The target is a SnoaL-like domain-containing protein from Lysobacter.

Target sequence: MAAVRSYYSAISAGDYAGAHRLWAGDGSASGQSLEQFANGFADTADVRVHMMEPQPAGGGAAGTQRITVPVTLDTTRRDGSSVQFTGSYTLSRPADGSGDWRIDSADLREVQR

Starting antibody Fv, numbered sequentially along each chain: VH: QVQLVQSGAEVKKPGSSVKVSCKASGGTSDNLVISWVRQAPGQGLEWMGWIMIKYGVTNYAQKFQGRVIITADESSNTAYMELNSLKSEDTAVYYCAKLQLQESSLPGVLAFGPFGIWGQGTMVTVSS VL: DIVLTQTPLSLPVSLGDQASISCRSSQSLLYSKGNTYLHWYLQKPGQSPKLLIYKVSNRASGVPDRFSGSGSGTDFTLKISRVEAEDLGVYFCSQSLSIRSITFGAGTKLELK

Predicted starting complex, target first:
Amino acid sequence: MAAVRSYYSAISAGDYAGAHRLWAGDGSASGQSLEQFANGFADTADVRVHMMEPQPAGGGAAGTQRITVPVTLDTTRRDGSSVQFTGSYTLSRPADGSGDWRIDSADLREVQR
Amino acid sequence: QVQLVQSGAEVKKPGSSVKVSCKASGGTSDNLVISWVRQAPGQGLEWMGWIMIKYGVTNYAQKFQGRVIITADESSNTAYMELNSLKSEDTAVYYCAKLQLQESSLPGVLAFGPFGIWGQGTMVTVSS
Amino acid sequence: DIVLTQTPLSLPVSLGDQASISCRSSQSLLYSKGNTYLHWYLQKPGQSPKLLIYKVSNRASGVPDRFSGSGSGTDFTLKISRVEAEDLGVYFCSQSLSIRSITFGAGTKLELK
Repeated sequence: MAAVRSYYSAISAGDYAGAHRLWAGDGSASGQSLEQFANGFADTADVRVHMMEPQPAGGGAAGTQRITVPVTLDTTRRDGSSVQFTGSYTLSRPADGSGDWRIDSADLREVQR
Repeated sequence: QVQLVQSGAEVKKPGSSVKVSCKASGGTSDNLVISWVRQAPGQGLEWMGWIMIKYGVTNYAQKFQGRVIITADESSNTAYMELNSLKSEDTAVYYCAKLQLQESSLPGVLAFGPFGIWGQGTMVTVSS
Repeated sequence: DIVLTQTPLSLPVSLGDQASISCRSSQSLLYSKGNTYLHWYLQKPGQSPKLLIYKVSNRASGVPDRFSGSGSGTDFTLKISRVEAEDLGVYFCSQSLSIRSITFGAGTKLELK
């Protein structure tokens, strides 16, 4: 939960470098360079995140701990329109506690109206 | 255009493991997502998992969690699928396929399109 | 997991016939406006599957215009306007809505009467 909160706090502060680094592989798991990542927020005026109880997740390498954090996002575009997203973030860390949580992937879709 | 070439057919005994390779060539510098899909004789298609080659990030289908290990070697642009504790019902053709990434509405969110390019398949026969 | 139900499982035809194959999803495959993640593959005997149609109605490169896809939400159809010998094989629908669970229909075998 803390990592997802930190992620959206960094985005809200315009600290896209900080947000990007929260992805595993020093940002590489986002699938985007920092420049591409930052440019992806150009049309976004505001993002609010609501997190639900983390759930255990499988599929990690041996010696890692993985969780899924369900979220709802309320976004506002610069033109004033609103888009809501629902889904989850998958996070991992070394099981021995030697490192912090990082974002492995995000599985989100628009809530259609 | 990317091409996917897989390692050759294998005959294995129950209880052993198999490791199938999938080399991507003709390549793009893009973030390559390789998926593994199997097909038992006369059966349909069954997704096993995917890997982002560049970062080693994986996801496995629940059915295979604990038995499958998907790895990659970025320098050779090759993905590997290892299936452990083989049983006769693991007899199948194992395909690798490239997942096409789609534009998403949010930075960092993965959106998967279709399996755009498939390897030739690797027959794995498990018999005593 | 999202279940895809294909009908019919076997479709005998004569060359030149129109063919129609249905795929029904246990839940909506709408990802975002204009993006529904339902795809069709053709597997000819002894070959790997090949992409035929992606995101409901978009033909893959090199696919003849006698193939068309339609549908929305949970109900999808693949049509072949005039079946040719090269069209024979097994057709699979597939969904990629979630990065954690990709599923396929059981297949429809298009075969000569």

All structures and binding outcomes here come from computation, not from experimental measurement.

## Design 1: heavy-chain G108Y

In CDR-H3, heavy-chain G108 hydrogen-bonds through its backbone to target Q32. With tyrosine here, the antibody is expected to be a much weaker binder than the starting design. No reliable binding pose emerges. The loop may lack room for a ring, or may need a backbone shape that glycine permits.

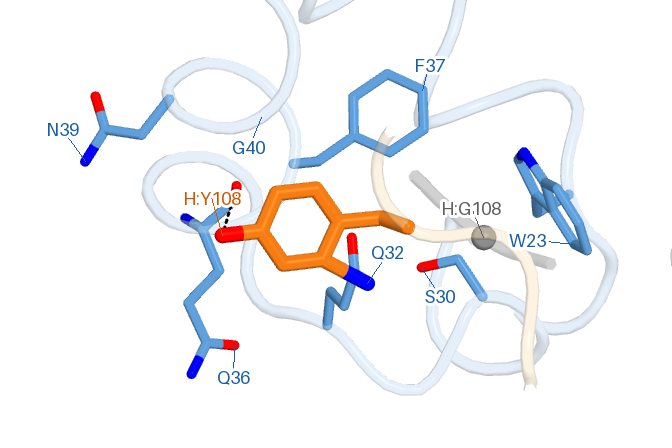
Heavy-chain G108Y near target W23, Q32, Q36 and F37, with the old side chain gray, the new one orange and target residues blue. These views use one predicted model apiece and draw its polar contacts as dashes; only those that persist from model to model count as bonds in the text.

## Design 2: heavy-chain Y55R

Heavy-chain Y55, in CDR-H2, rests against target S28 and A29. Replacing it with arginine leaves the modelled interface about as good as before. Arginine touches the same residues, suggesting that its long chain can stand in for the ring. The starting design remains the best design so far.

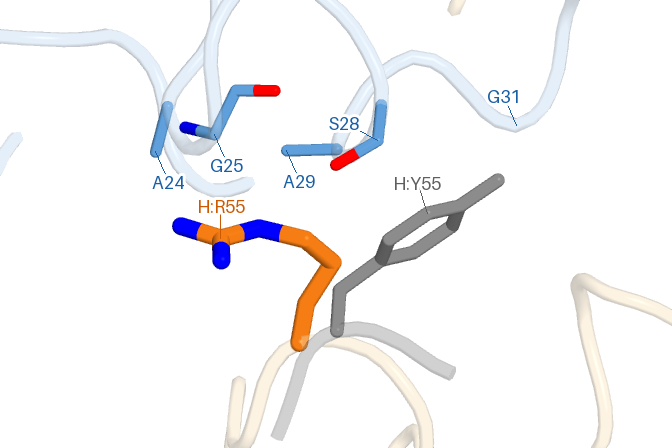
Heavy-chain Y55R beside target S28 and A29.

## Design 3: light-chain S32G

Light-chain S32, in CDR-L1, lies against target E110. The replacement with glycine is expected to hurt, and serine stays. Glycine forms a backbone hydrogen bond with E110, but light-chain Y31 loses its own, and light-chain L30 leaves target Q112. Added flexibility probably unsettles the loop.

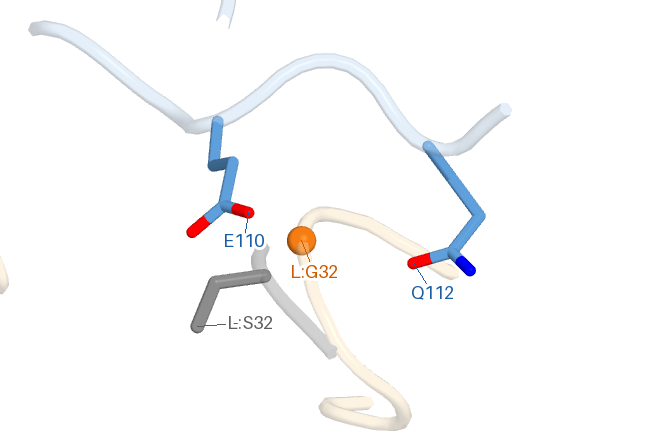
Light-chain S32G beside target E110 and Q112.

## Design 4: light-chain I99Y

In CDR-L3, light-chain I99 touches target D107 and hydrogen-bonds to it through the backbone. With tyrosine, the modelled interface deteriorates sharply, so the replacement is dropped. The antibody cannot be placed with confidence, perhaps because a broad, rigid ring does not fit against this target strand.

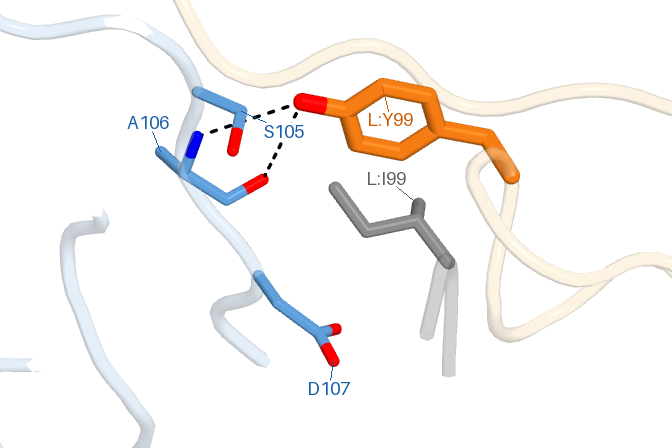
Light-chain I99Y beside target A106 and D107.

## Design 5: light-chain I99K

The same isoleucine, next to target D107, now becomes lysine. This design is expected to be a stronger binder and becomes the best design so far.

Lysine keeps the D107 contacts and adds a hydrogen bond to the backbone of target A106. A slender, flexible chain with a polar tip seems to reach where a ring cannot. Elsewhere, heavy-chain N31, M52 and Y55 gain contacts around target G25 to A29, while heavy-chain P107 leaves target F37 and G40.

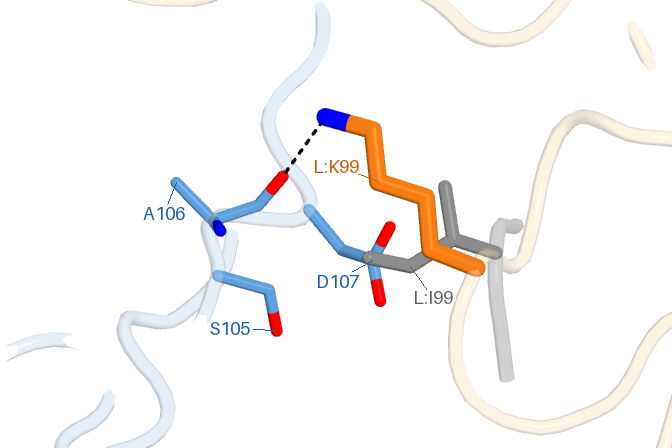
Light-chain I99K beside target A106 and D107.

## Design 6: light-chain R100S

In the best design so far, light-chain R100 of CDR-L3 lies across target T68 and T90. Shortening it to serine is expected to hurt, so arginine is retained. Serine only grazes target D107, and heavy-chain N31 and N59 lose hydrogen bonds to target S28 and R66, respectively. Arginine's reach probably helps to seat the antibody.

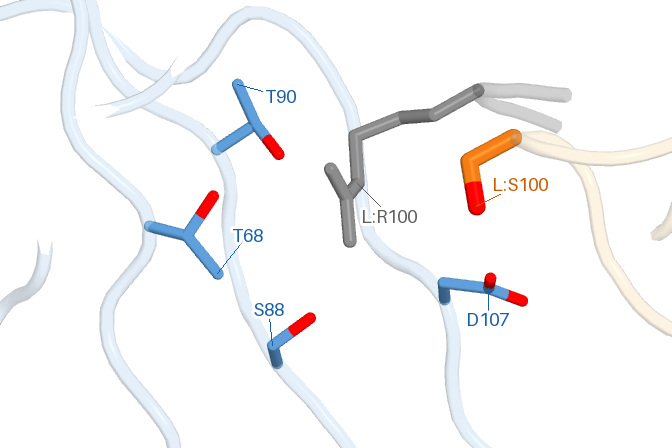
Light-chain R100S near target T68, T90 and D107.

## Design 7: heavy-chain V57H and light-chain S32N

Heavy-chain V57, in CDR-H2, touches target A24 and A29, while light-chain S32 touches target E110. With histidine and asparagine in their respective places, the modelled interface improves, and both are carried forward alongside light-chain K99.

Histidine keeps the A29 contact and hydrogen-bonds to the side chain and backbone of target D104. Asparagine adds a hydrogen bond to E110. Each offers a donor to an acidic residue, a plausible benefit, but neither is tested alone and the credit cannot be divided.

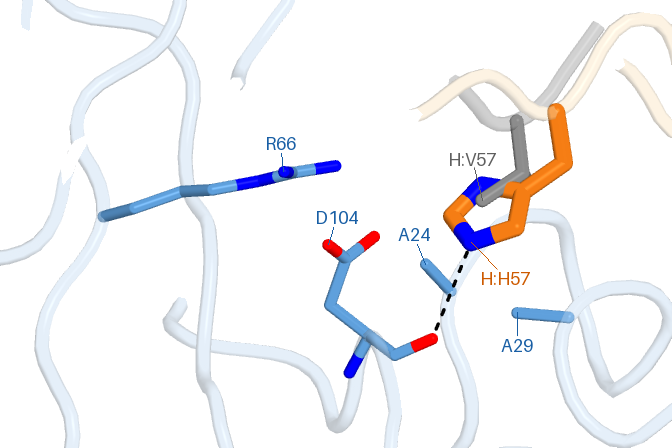
Heavy-chain V57H among target A24, A29, R66 and D104.

## Design 8: light-chain L30F

Light-chain L30, in CDR-L1, leans on target Q112. Phenylalanine is expected to make a weaker binder, and leucine stays. The ring still touches Q112, and light-chain K99 even gains a salt bridge to target D107, so the contacts do not explain the decline.

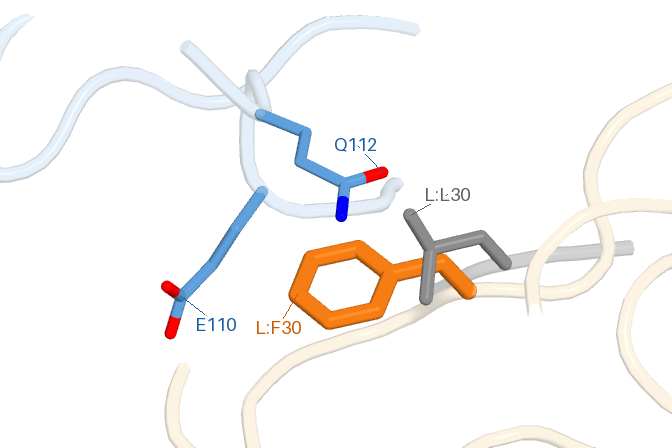
Light-chain L30F beside target E110 and Q112.

## Design 9: heavy-chain L110Q

Heavy-chain L110, in CDR-H3, covers target G31 and Q32. The modelled interface deteriorates greatly with glutamine, which is not kept. The new side chain only brushes target S30 to Q32. Heavy-chain L106 also loses target L73 and L108, and heavy-chain V109 loses target W23. Nonpolar leucine likely steadies the loop so that its neighbors can reach these hydrophobic residues.

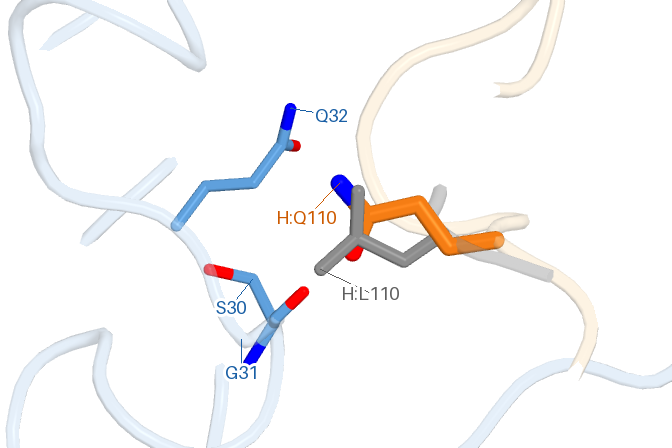
Heavy-chain L110Q beside target S30, G31 and Q32.

## Design 10: light-chain S28G

The backbone of light-chain S28, in CDR-L1, hydrogen-bonds to target R109. A glycine replacement is expected to hurt, so serine remains. Glycine makes little contact with R109, and heavy-chain H57 loses a hydrogen bond to target D104. Even a backbone contact can depend on a side chain, here probably because serine restrains the loop.

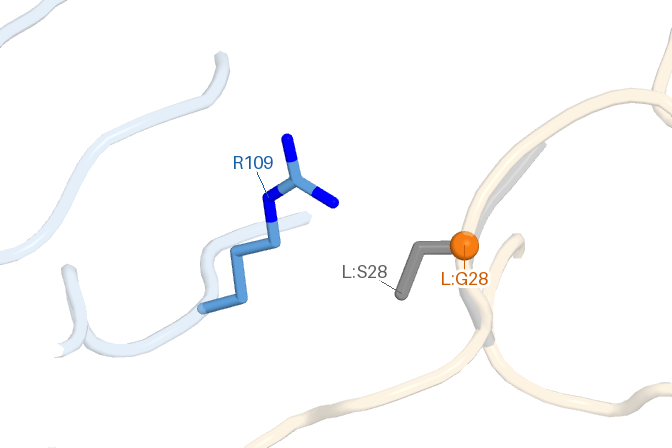
Light-chain S28G beside target R109.

## Design 11: heavy-chain Y55H

Heavy-chain Y55, now touching target S28, is replaced with histidine. Predicted binding is essentially unchanged, and the best design so far keeps tyrosine. Histidine touches target G25 and S28, while heavy-chain H57 loses a hydrogen bond to target D104. Together with the arginine result, this suggests a position tolerant of varied large side chains.

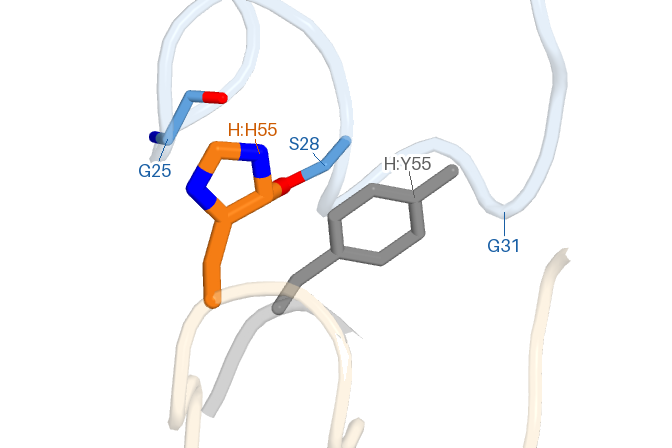
Heavy-chain Y55H beside target G25 and S28.

## Design 12: heavy-chain S105R

Heavy-chain S105, in CDR-H3, hydrogen-bonds to target E110. With arginine, the design is expected to be a far weaker binder and is set aside. Despite its complementary charge, arginine finds no stable partner on the target, and heavy-chain G108 loses its bond to target Q32. The site probably suits a small side chain.

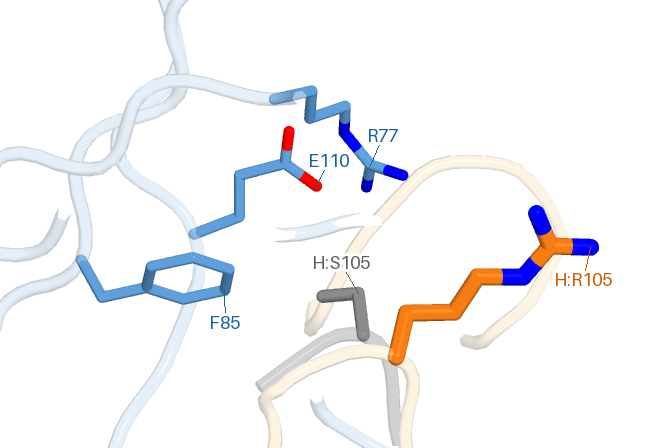
Heavy-chain S105R near target R77, F85 and E110.

## Design 13: heavy-chain N31Y

In CDR-H1, heavy-chain N31 touches target G31 and hydrogen-bonds to its backbone. The replacement with tyrosine is expected to help, giving a new best design so far.

Tyrosine spreads over target S28, G31, Q32 and S33 and hydrogen-bonds to the backbone of Q32. This stretch of mostly small residues likely leaves room for a flat ring. Heavy-chain K54 now meets target S28, and heavy-chain Y55 shifts to target A24 and G25.

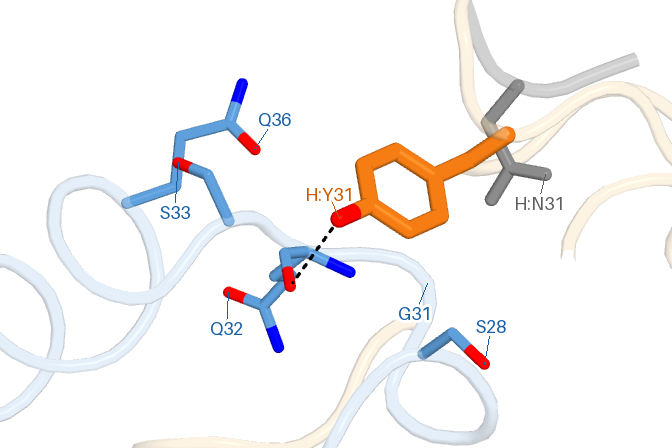
Heavy-chain N31Y against target S28, G31, Q32 and S33.

## Design 14: heavy-chain M52L and S105Y

Heavy-chain M52, in CDR-H2, lies on target A29 and G31, while heavy-chain S105 touches target F85 and hydrogen-bonds to target E110. With leucine and tyrosine, respectively, the modelled interface deteriorates severely, and neither is kept.

Leucine only skims target S28 and A29. Tyrosine scarcely reaches F85, and the bond to E110 disappears. Crowding at position 105 would agree with the arginine result, but either replacement could be responsible.

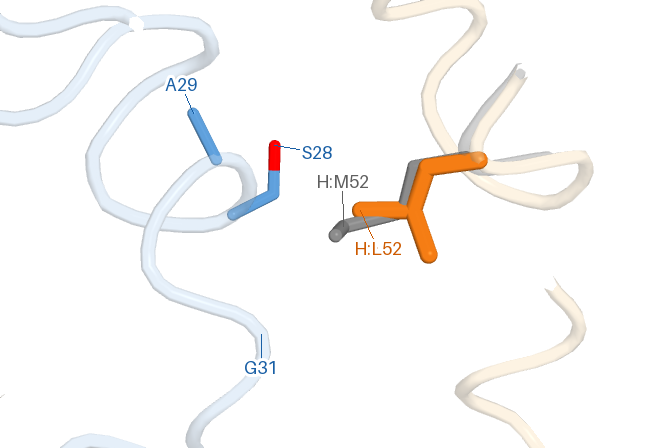
Heavy-chain M52L beside target S28, A29 and G31.

## The resulting antibody

Design 13 is the best overall, combining heavy-chain N31Y and V57H with light-chain S32N and I99K. It has a confidently modelled interface and is expected to be a much stronger binder than the starting design.

Final sequence: VH: QVQLVQSGAEVKKPGSSVKVSCKASGGTSDYLVISWVRQAPGQGLEWMGWIMIKYGHTNYAQKFQGRVIITADESSNTAYMELNSLKSEDTAVYYCAKLQLQESSLPGVLAFGPFGIWGQGTMVTVSS VL: DIVLTQTPLSLPVSLGDQASISCRSSQSLLYNKGNTYLHWYLQKPGQSPKLLIYKVSNRASGVPDRFSGSGSGTDFTLKISRVEAEDLGVYFCSQSLSKRSITFGAGTKLELK

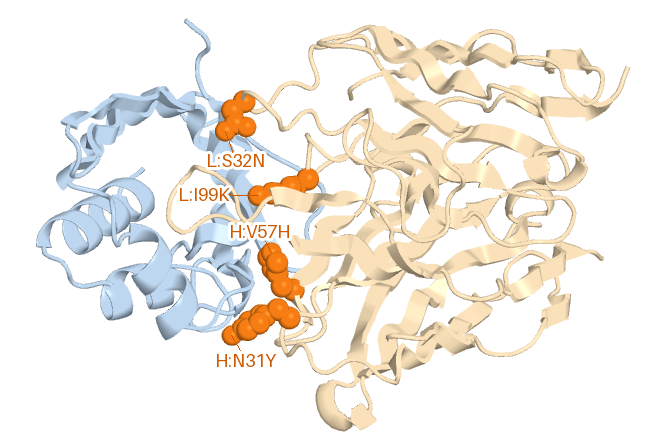
The final complex, with the target pale blue, the antibody pale orange and the side chains that differ from the start as orange spheres.

## What this target wants

The predictions favor polar partners along target D104 to E110: lysine at light-chain 99 and, tested only together, histidine at heavy-chain 57 and asparagine at light-chain 32. They also favor long arginine at light-chain 100, reaching target T90, and tyrosine at heavy-chain 31, covering target S28 and G31 to S33. Heavy-chain 55 tolerates tyrosine, arginine or histidine.

In CDR-H3, heavy-chain L106, P107 and V109 meet a hydrophobic surface that includes target W23, F41, L73, F85 and L108. The predictions favor keeping small S105, G108 and nonpolar L110 around them.

They disfavor bulk at heavy-chain 105 and 108, glutamine at heavy-chain 110, the aromatic rings tried at light-chain 30 and 99, and glycine at light-chain 28 or 32. A new salt bridge alone is a poor guide, since one between light-chain K99 and target D107 appears in several designs expected to be weaker binders.